Q: The target is an SMI1/KNR4 family protein from Streptomycetaceae: MSMGLPGWIGDVLDARRREFVESPDDEGIFGPPILRAGATEEDITRLRARFSQPLKEHYVEFLRHSDGMENFALGRPVYGSRDWLSGRAEEESEEFLQVLKNILRLDVGIPDGAEIIPISMEEDRTSGVFMIPPGDRRGRIFWLSHGDLCFYSDLRQLFRWAVSYDPSEINWTP

The starting antibody Fv, numbered sequentially along each chain, is: VH: QVQLQQSGAELMKPGASVKISCKATGYDFTRRIYAWVKQRPGHGLEWIGEIWVRFGYTNYNEKFKGKATFTADTSSNTAYMQLSSLTSEDSAVYYCARHSDTSGSLLYWGQGTTLTVSS VL: DIQMTQTTSSLSASLGDRVTISCRASQDIRRNLNWYQQKPDGTVKLLIYYATRLQSGVPSRFSGSGSGTDYSLTISNLEQEDIATYFCQQYRSLKATFGGGTKLEIK

A model of the two together, with the target as the first chain:
């Protein structure tokens, strides 16, 4: 029961729970999907201080309800404050950020030297979701996925996609 | 719906170079990642590397750096792999494959191209 | 580099049998593992991704399991069309590697 959760967060949890119930896990290897405890205001303050850009409003809202999430979509996490403050997020994203530097040499609307904050990553490093500084007309959420990219103005679009993996929730650019 | 059609079998001399093609039908060629895989007779599958077509970004298995070169032609929706300085060790079936839209898996595979290198 | 080992290179089984094919990684790959089927004519098809997720259009008699370093593909109620070689592949690292394959034959 997703009591007190915003619908866009609760819908993802419900979808992952349905997948868990419907998928065979006879050996109990993956466990049920659960949200983490929400980040404290102290944790959020320390996370804001970690980065030069302001955090996106709906990312902070998510963190207050769940300080990151494992198995968010197709095995990908969403990083929480503890993942950043412990160094996990930095360690896991370092290699992909090198790949991203090569890709971003093309003019894709992200300024050279912009701070790029990974918020969700596929472990094979072919897909990642990033937050970029304000001022880009295309939005602050950048998704590089399997050879293409798109932008969201709102993290909630990513979460809507995660409910059912519906390609129509992806706004690919040429 | 996506289909990958590879060029035909090749018979080559040692020291030569060969270019194998992989033509995609359907849309989204430019917005995808294409991998190349080697299979020698009696052996398993071996990942050579991949190209992110939109970006021209290539990622090679270290073993194949200097041996394999990936390119793509978006006007013909065709990915290419060139193998240089051929030896008998390069005799194999070579596959192209396209990544899934949603995972790190190779969802669509070409039919394979047989390369024979003999003196 | 992450090495993938399929210690069984070939298996024989009867129609209707349950068959399990094992795959071991040299380090934790956190379920970033695919299973592929290669038919005798060379045709390759994705069966399972993320260790346990069935690709669309693949019969439900195929299932995947495992975590960490140890993974398995199970084929229940074996059918004639399941004659093939089965490969695991890790995708935890940028350099994806395959297991050596397990050839399945039906008596």
């Amino acid at each position: 029961m997703s009591m007190g959760l915003p619908g866009w967060i609760g819908d993802v949890l419900d979808a992952r729970r349905r997948e868990f119930v419907e998928s065979p896990d006879d050996e109990g290897i993956f466990g049920p999907p659960i949200l983490r405890a929400g980040a404290t205001e102290e944790d959020i303050t320390r996370l804001r201080a970690r980065f030069s850009q302001p955090l996106k409003e709906h990312y902070v809202e998510f963190l207050r309800h769940s300080d990151g999430m494992e198995n968010f979509a197709l095995g990908r996490p969403v990083y929480g404050s503890r993942d950043w403050l412990s160094g996990r997020a930095e360690e896991e994203s370092e290699e992909f950020l090198q790949v991203l530097k090569n890709i971003l040499r093309l003019d894709v609307g992200i300024p050279d030297g912009a701070e790029i904050i990974p918020i969700s990553m596929e472990e094979d490093r072919t897909s990642g979701v990033f937050m970029i500084p304000p001022g880009d007309r295309r939005g602050r959420i950048f998704w590089l996925s399997h050879g293409d990219l798109c932008f969201y103005s709102d993290l909630r679009q990513l979460f809507r996609w995660a409910v059912s993996y519906d390609p129509s929730e992806i706004n690919w650019t040429p | 719906q996506v289909q990958l059609q590879q060029s035909g079998a090749e018979l080559m001399k040692p020291g030569a170079s060969v270019k194998i093609s992989c033509k995609a039908t359907g849309y989204d060629f430019t917005r995808r990642i294409y991998a190349w895989v080697k299979q020698r007779p009696g052996h398993g599958l071996e990942w050579i590397g991949e190209i992110w077509v939109r970006f021209g970004y290539t990622n090679y298995n270290e073993k194949f750096k200097g041996k394999a070169t990936f390119t793509a032609d978006t006007s013909s929706n065709t990915a290419y792999m060139q193998l240089s300085s051929l030896t008998s060790e390069d005799s194999a079936v070579y596959y192209c494959a396209r990544h899934s839209d949603t995972s790190g898996s190779l969802l669509y595979w070409g039919q394979g191209t047989t390369l024979t290198v003999s003196s | 580099d992450i090495q993938m080992t399929q210690t069984t290179s070939s298996l024989s089984a009867s129609l209707g049998d349950r068959v399990t094919i094992s795959c071991r990684a040299s380090q934790d790959i956190r379920r970033n593992l695919n299973w592929y089927q290669q038919k005798p004519d060379g045709t390759v098809k994705l069966l399972i991704y993320y260790a346990t997720r069935l690709q669309s259009g693949v019969p439900s008699r195929f299932s995947g399991s495992g975590s960490g370093t140890d993974y398995s593909l199970t084929i229940s109620n074996l059918e004639q069309e399941d004659i093939a070689t089965y490969f695991c592949q890790q995708y935890r690292s940028l350099k994806a590697t395959f297991g050596g394959g397990t050839k399945l034959e039906i008596k």

A: Every complex here is a model, so structures and binding outcomes are predicted, not measured.

Q: The first candidate has heavy Trp52Met and Arg54Met. The tryptophan packs on target Phe96, Val99, Ile103 and Leu144; the arginine pairs with target Asp148 and rests on Leu149. Is this bad news for binding?

A: Yes, the prediction is bad news. Both methionines only graze the target. Losing a broad ring and a salt bridge probably costs, though their shares are unknown.

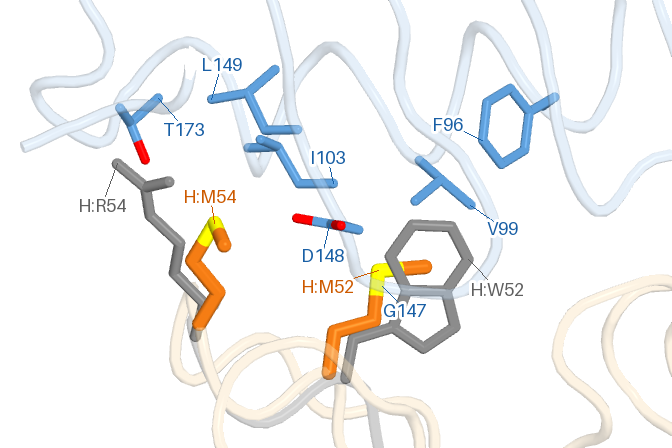
Heavy Trp52Met and Arg54Met near target Val99, Ile103 and Asp148, with old side chains gray, new ones orange and target residues blue. These views use one predicted model apiece and draw its polar contacts as dashes; the description keeps to bonds found in a majority of the models.

Q: Heavy Tyr57 lies on target Val99 and Asn102, and light Tyr91 on target Asp124. Would heavy Tyr57Leu with light Tyr91Gln tighten or loosen the grip?

A: Loosen it, in the model. Neither replacement makes much contact, so together they seem to give up aromatic packing for little return.

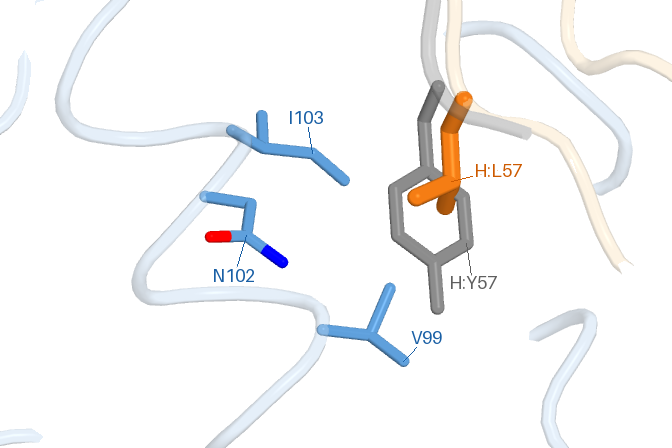
Heavy Tyr57Leu beside target Val99, Asn102 and Ile103.

Q: Heavy Arg31 forms a salt bridge with target Asp148. Does the heavy Arg31Ile candidate bind less well than the parent sequence?

A: Yes, less well, as predicted. Isoleucine still packs on target Asp148 but cannot pair with it, which suggests the charge matters.

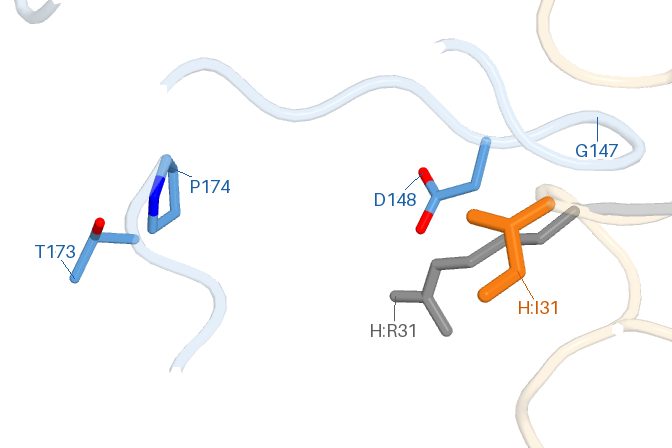
Heavy Arg31Ile beside target Asp148.

Q: Heavy Ile33 packs on target His146 and Gly147, while heavy Ser100 grazes that histidine. Would heavy Ile33Leu with Ser100Leu hurt how the binder sticks?

A: Yes, it's predicted to hurt badly. Heavy Leu33 keeps only target His146, heavy Leu100 adds little, and the binder shifts, breaking heavy Arg54's bridge to target Asp148. This spot may be particular about shape.

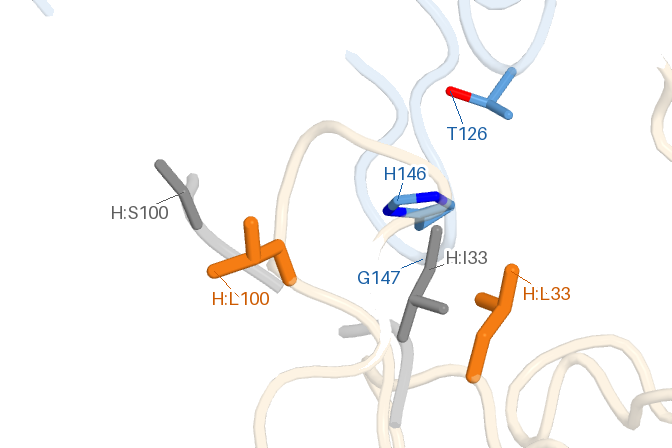
Heavy Ile33Leu and Ser100Leu near target His146 and Gly147.

Q: Light Ser93 has no steady target contact. Is light Ser93Arg deleterious?

A: No, it is predicted to be neutral, and the parent sequence stays. The arginine pairs with target Glu95 but sits near target Arg125, so attraction and repulsion may cancel.

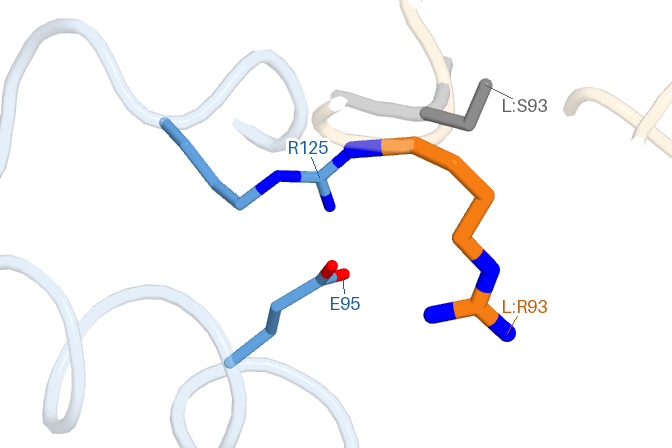
Light Ser93Arg near target Glu95 and Arg125.

Q: Light Arg31 packs on target Phe30. Is light Arg31Tyr bad news?

A: No, the model says good news, and this becomes the parent sequence. The tyrosine packs on target Ile29, and heavy Arg31 and Arg54 gain contacts with target Thr173. A ring plausibly suits this nonpolar loop patch better than a charge.

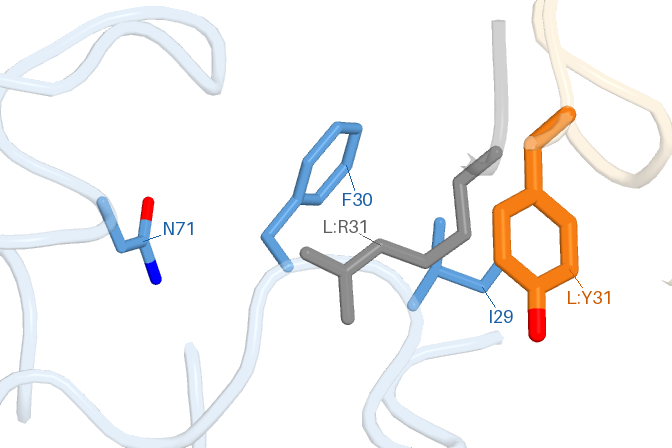
Light Arg31Tyr beside target Ile29 and Phe30.

Q: Heavy Arg54 now pairs with target Asp148 and hydrogen-bonds to Leu149, Thr173 and Pro174. Would heavy Arg54Asn tighten or loosen the grip?

A: It's expected to loosen it. Asparagine merely brushes target Gly147, probably lacking the reach and charge for that network.

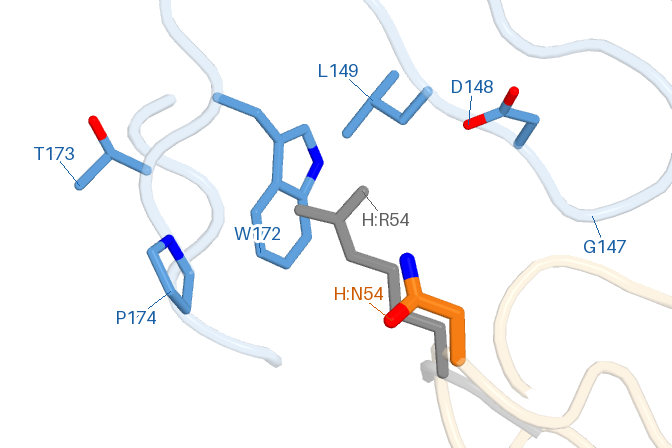
Heavy Arg54Asn near target Gly147, Asp148 and Thr173.

Q: Heavy Ser103 hydrogen-bonds through its backbone to target His146; light Leu94 packs on target Glu95, Val99 and Arg125. Does heavy Ser103Asp with light Leu94Tyr bind less well?

A: Yes, the computed binding is weaker. The tyrosine adds target Phe96 and a bond to Arg125's backbone, but the aspartate loses the His146 bond and lies near acidic target Asp124. That may outweigh the gains.

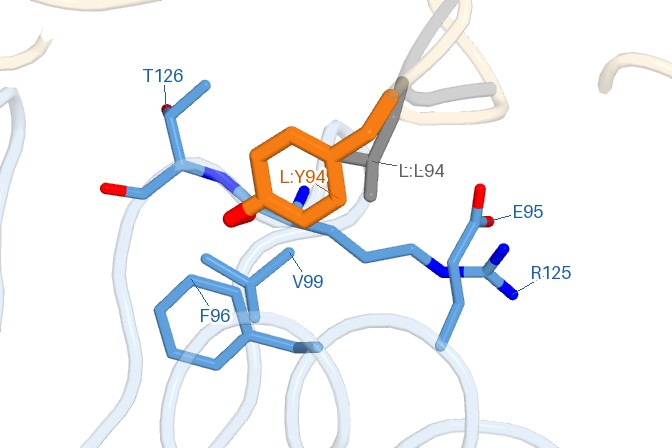
Light Leu94Tyr among target Glu95, Phe96, Val99 and Arg125.

Q: Heavy Tyr57 covers target Val99, Asn102 and Ile103, and light Leu94 has those same contacts as before. Would heavy Tyr57Arg with light Leu94Trp hurt?

A: Yes, it's predicted to hurt. The arginine keeps target Ile103 and pairs with Asp107, while the tryptophan keeps only target Val99. The new bridge apparently cannot repay the lost packing.

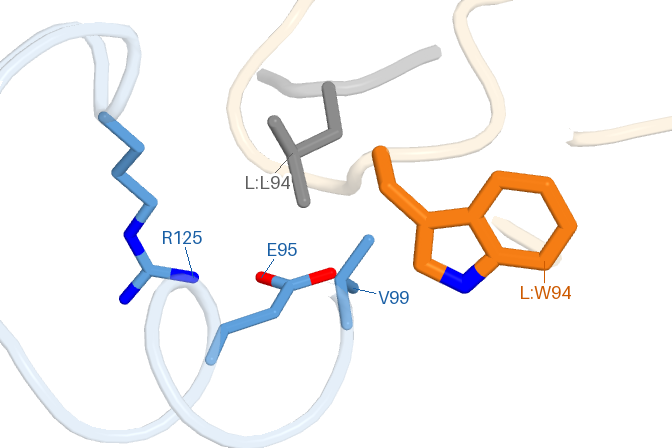
Light Leu94Trp near target Glu95, Val99 and Arg125.

Q: Light Tyr31 rests on target Ile29, and light Tyr50 on target Phe30. Is light Tyr31Asn with Tyr50Phe deleterious?

A: Yes, deleterious by prediction. Both new residues touch target Phe30, and the phenylalanine adds Gly75, but the Ile29 contact and heavy-chain bonds to target Thr173's backbone go. Undoing the earlier tyrosine's benefit is a likely, unisolated cause.

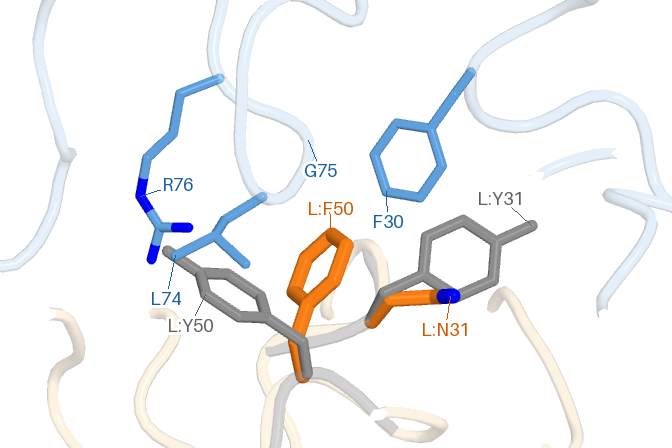
Light Tyr31Asn and Tyr50Phe near target Phe30 and Gly75, with the old binder laid onto the new pose.

Q: Heavy Arg31 pairs with target Asp148 and bonds to Thr173's backbone. Is heavy Arg31Glu bad news?

A: Yes, the model says so. Glutamate puts a negative charge against target Asp148. Like isoleucine, it forfeits the bridge, pointing to a preference for positive charge.

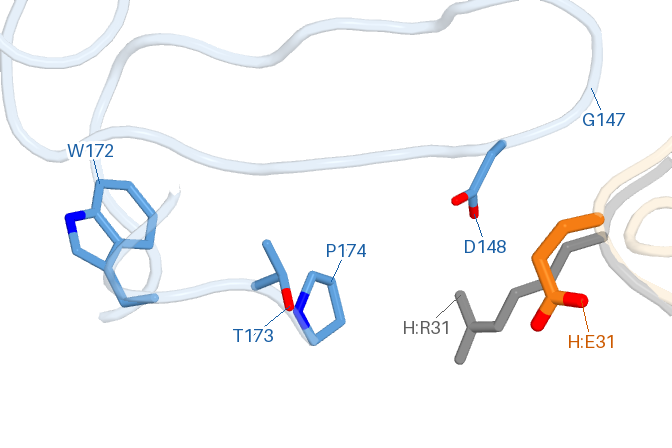
Heavy Arg31Glu near target Asp148 and Thr173.

Q: Heavy Arg54 still has its network around target Asp148, and light Asn32 packs on target Glu123. Would heavy Arg54His with light Asn32Tyr tighten or loosen the grip?

A: Loosen it, by prediction. The tyrosine packs on target Glu123 and Asp124 and bonds to the former's backbone, but the histidine hardly reaches the target. Given the asparagine result, losing heavy Arg54 is the likelier cause.

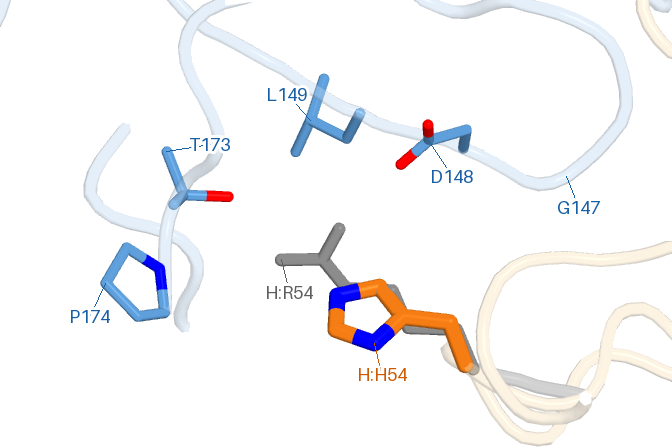
Heavy Arg54His near target Gly147, Asp148 and Thr173.

Q: Heavy Tyr57 packs on target Val99, Asn102 and Ile103, while heavy Asn59 has no steady partner. Does heavy Tyr57Gly with Asn59Leu bind less well?

A: No, it's predicted to bind better and becomes the parent sequence. The leucine takes over target Val99 and Ile103. Backbone-to-backbone bonds link heavy Gly57 to target Ile103, and heavy Phe55 to target Arg105 and Leu106. Glycine may let the loop settle closer while leucine replaces the packing, but neither is tested alone.

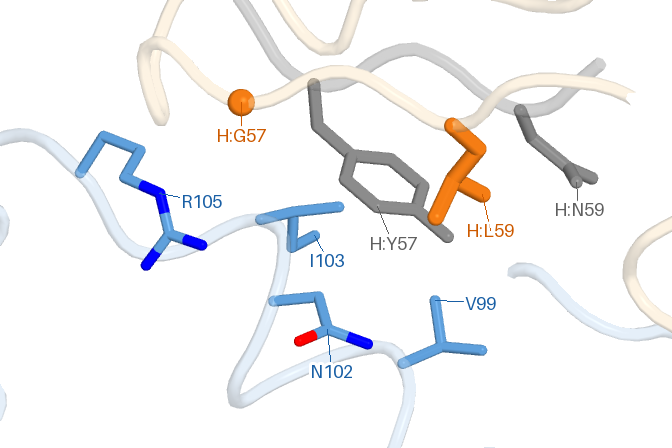
Heavy Tyr57Gly and Asn59Leu beside target Val99, Asn102, Ile103 and Arg105.

Q: Light Arg92 hydrogen-bonds to target Glu123's backbone. Would light Arg92His hurt?

A: No, the model shows no real effect, so the parent sequence stands. Histidine only skims target Glu95 and Arg125, suggesting the lost bond contributes little.

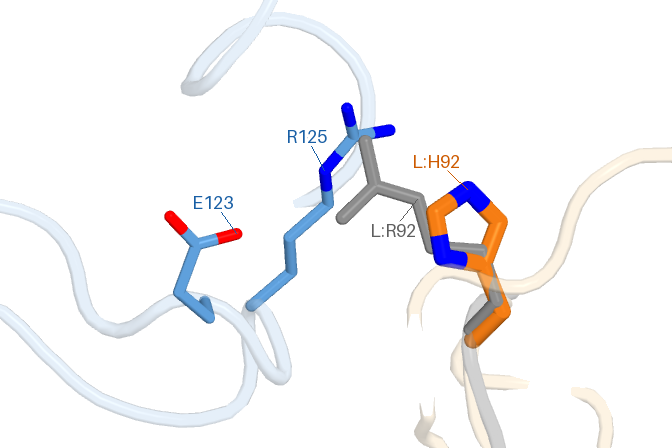
Light Arg92His near target Glu123 and Arg125.

Q: Light Asn32 bonds to the backbone of target Glu123 and Asp124. Is light Asn32Val deleterious?

A: No, it is predicted to be advantageous and is carried forward. Valine packs on both residues, light Arg30 gains a bridge to target Glu92, and heavy Trp52 gains target Val99. A compact side chain may seat the binder better, though the contacts don't fully explain the gain.

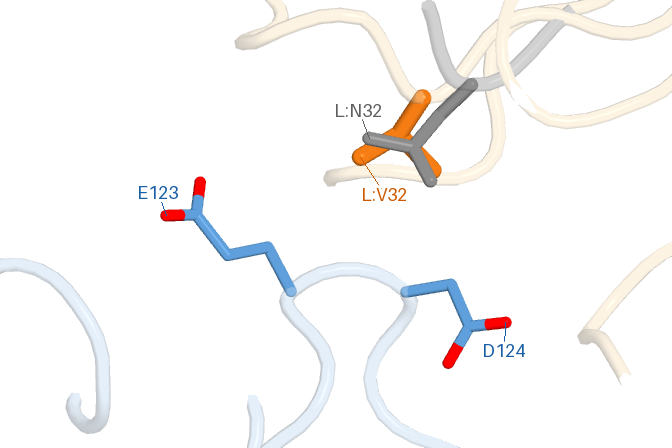
Light Asn32Val beside target Glu123 and Asp124.

Q: Heavy Ile33 packs on target His146 and Gly147; heavy Gly56 grazes target Ile103, Arg105 and Leu106. Is heavy Ile33Lys with Gly56Lys bad news?

A: Yes, very bad news in the model. Neither lysine engages firmly, and heavy Glu50 loses its bridge to target Arg125. Long charged side chains may fit these close approaches poorly.

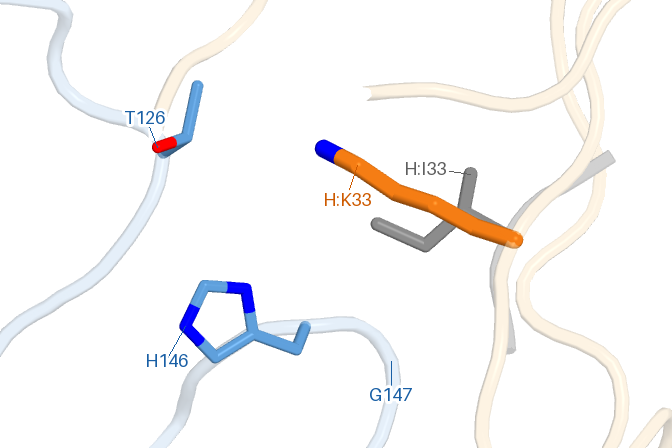
Heavy Ile33Lys near target Thr126, His146 and Gly147.

Q: Heavy Ser103 and light Ser93 bond through their backbones to target His146 and Arg125, respectively. Would heavy Ser103Pro with light Ser93Asn tighten or loosen the grip?

A: Loosen it greatly, as modelled. The asparagine bonds to target Glu95 and Arg125, but the proline only packs on target His146, and the binder shifts. Proline's stiff backbone, lacking an amide hydrogen, may be responsible.

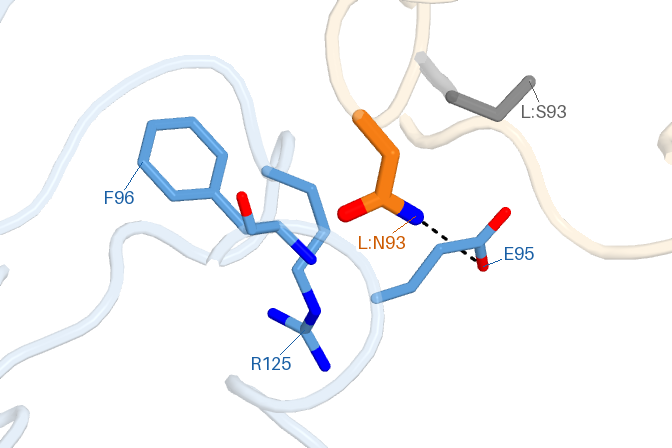
Light Ser93Asn near target Glu95 and Arg125, with the old binder laid onto the new pose.

Q: Which candidate is best overall?

A: The one combining light Arg31Tyr and Asn32Val with heavy Tyr57Gly and Asn59Leu, predicted to bind far better than the start: VH: QVQLQQSGAELMKPGASVKISCKATGYDFTRRIYAWVKQRPGHGLEWIGEIWVRFGGTLYNEKFKGKATFTADTSSNTAYMQLSSLTSEDSAVYYCARHSDTSGSLLYWGQGTTLTVSS VL: DIQMTQTTSSLSASLGDRVTISCRASQDIRYVLNWYQQKPDGTVKLLIYYATRLQSGVPSRFSGSGSGTDYSLTISNLEQEDIATYFCQQYRSLKATFGGGTKLEIK

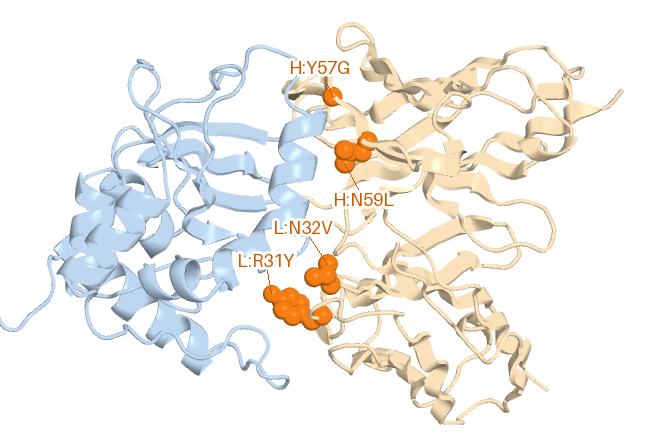
The final complex, with the target pale blue, the binder pale orange and side chains that differ from the start as orange spheres.

Q: What does this target want from a binder?

A: The predictions favor nonpolar packing around target Val99, Ile103 and Leu144, supplied by heavy Trp52, Phe55 and Leu59, with heavy Gly57 bonding backbone to backbone. They favor heavy Ile33 against target His146 and Gly147, and a positive heavy Arg31 opposite target Asp148. Heavy Arg54 fares better than its replacements, although it ends up packing on target Val108 instead of bridging.

On the light chain, they favor aromatic Tyr31 on target Ile29 and compact Val32 against target Glu123 and Asp124. Light positions 92 and 93 each tolerate a change.

They disfavor a neutral or acidic residue at heavy 31. From paired changes, and so less certainly, they also warn against replacing heavy Ile33, enlarging light Leu94, or losing heavy Ser103's backbone bond to target His146.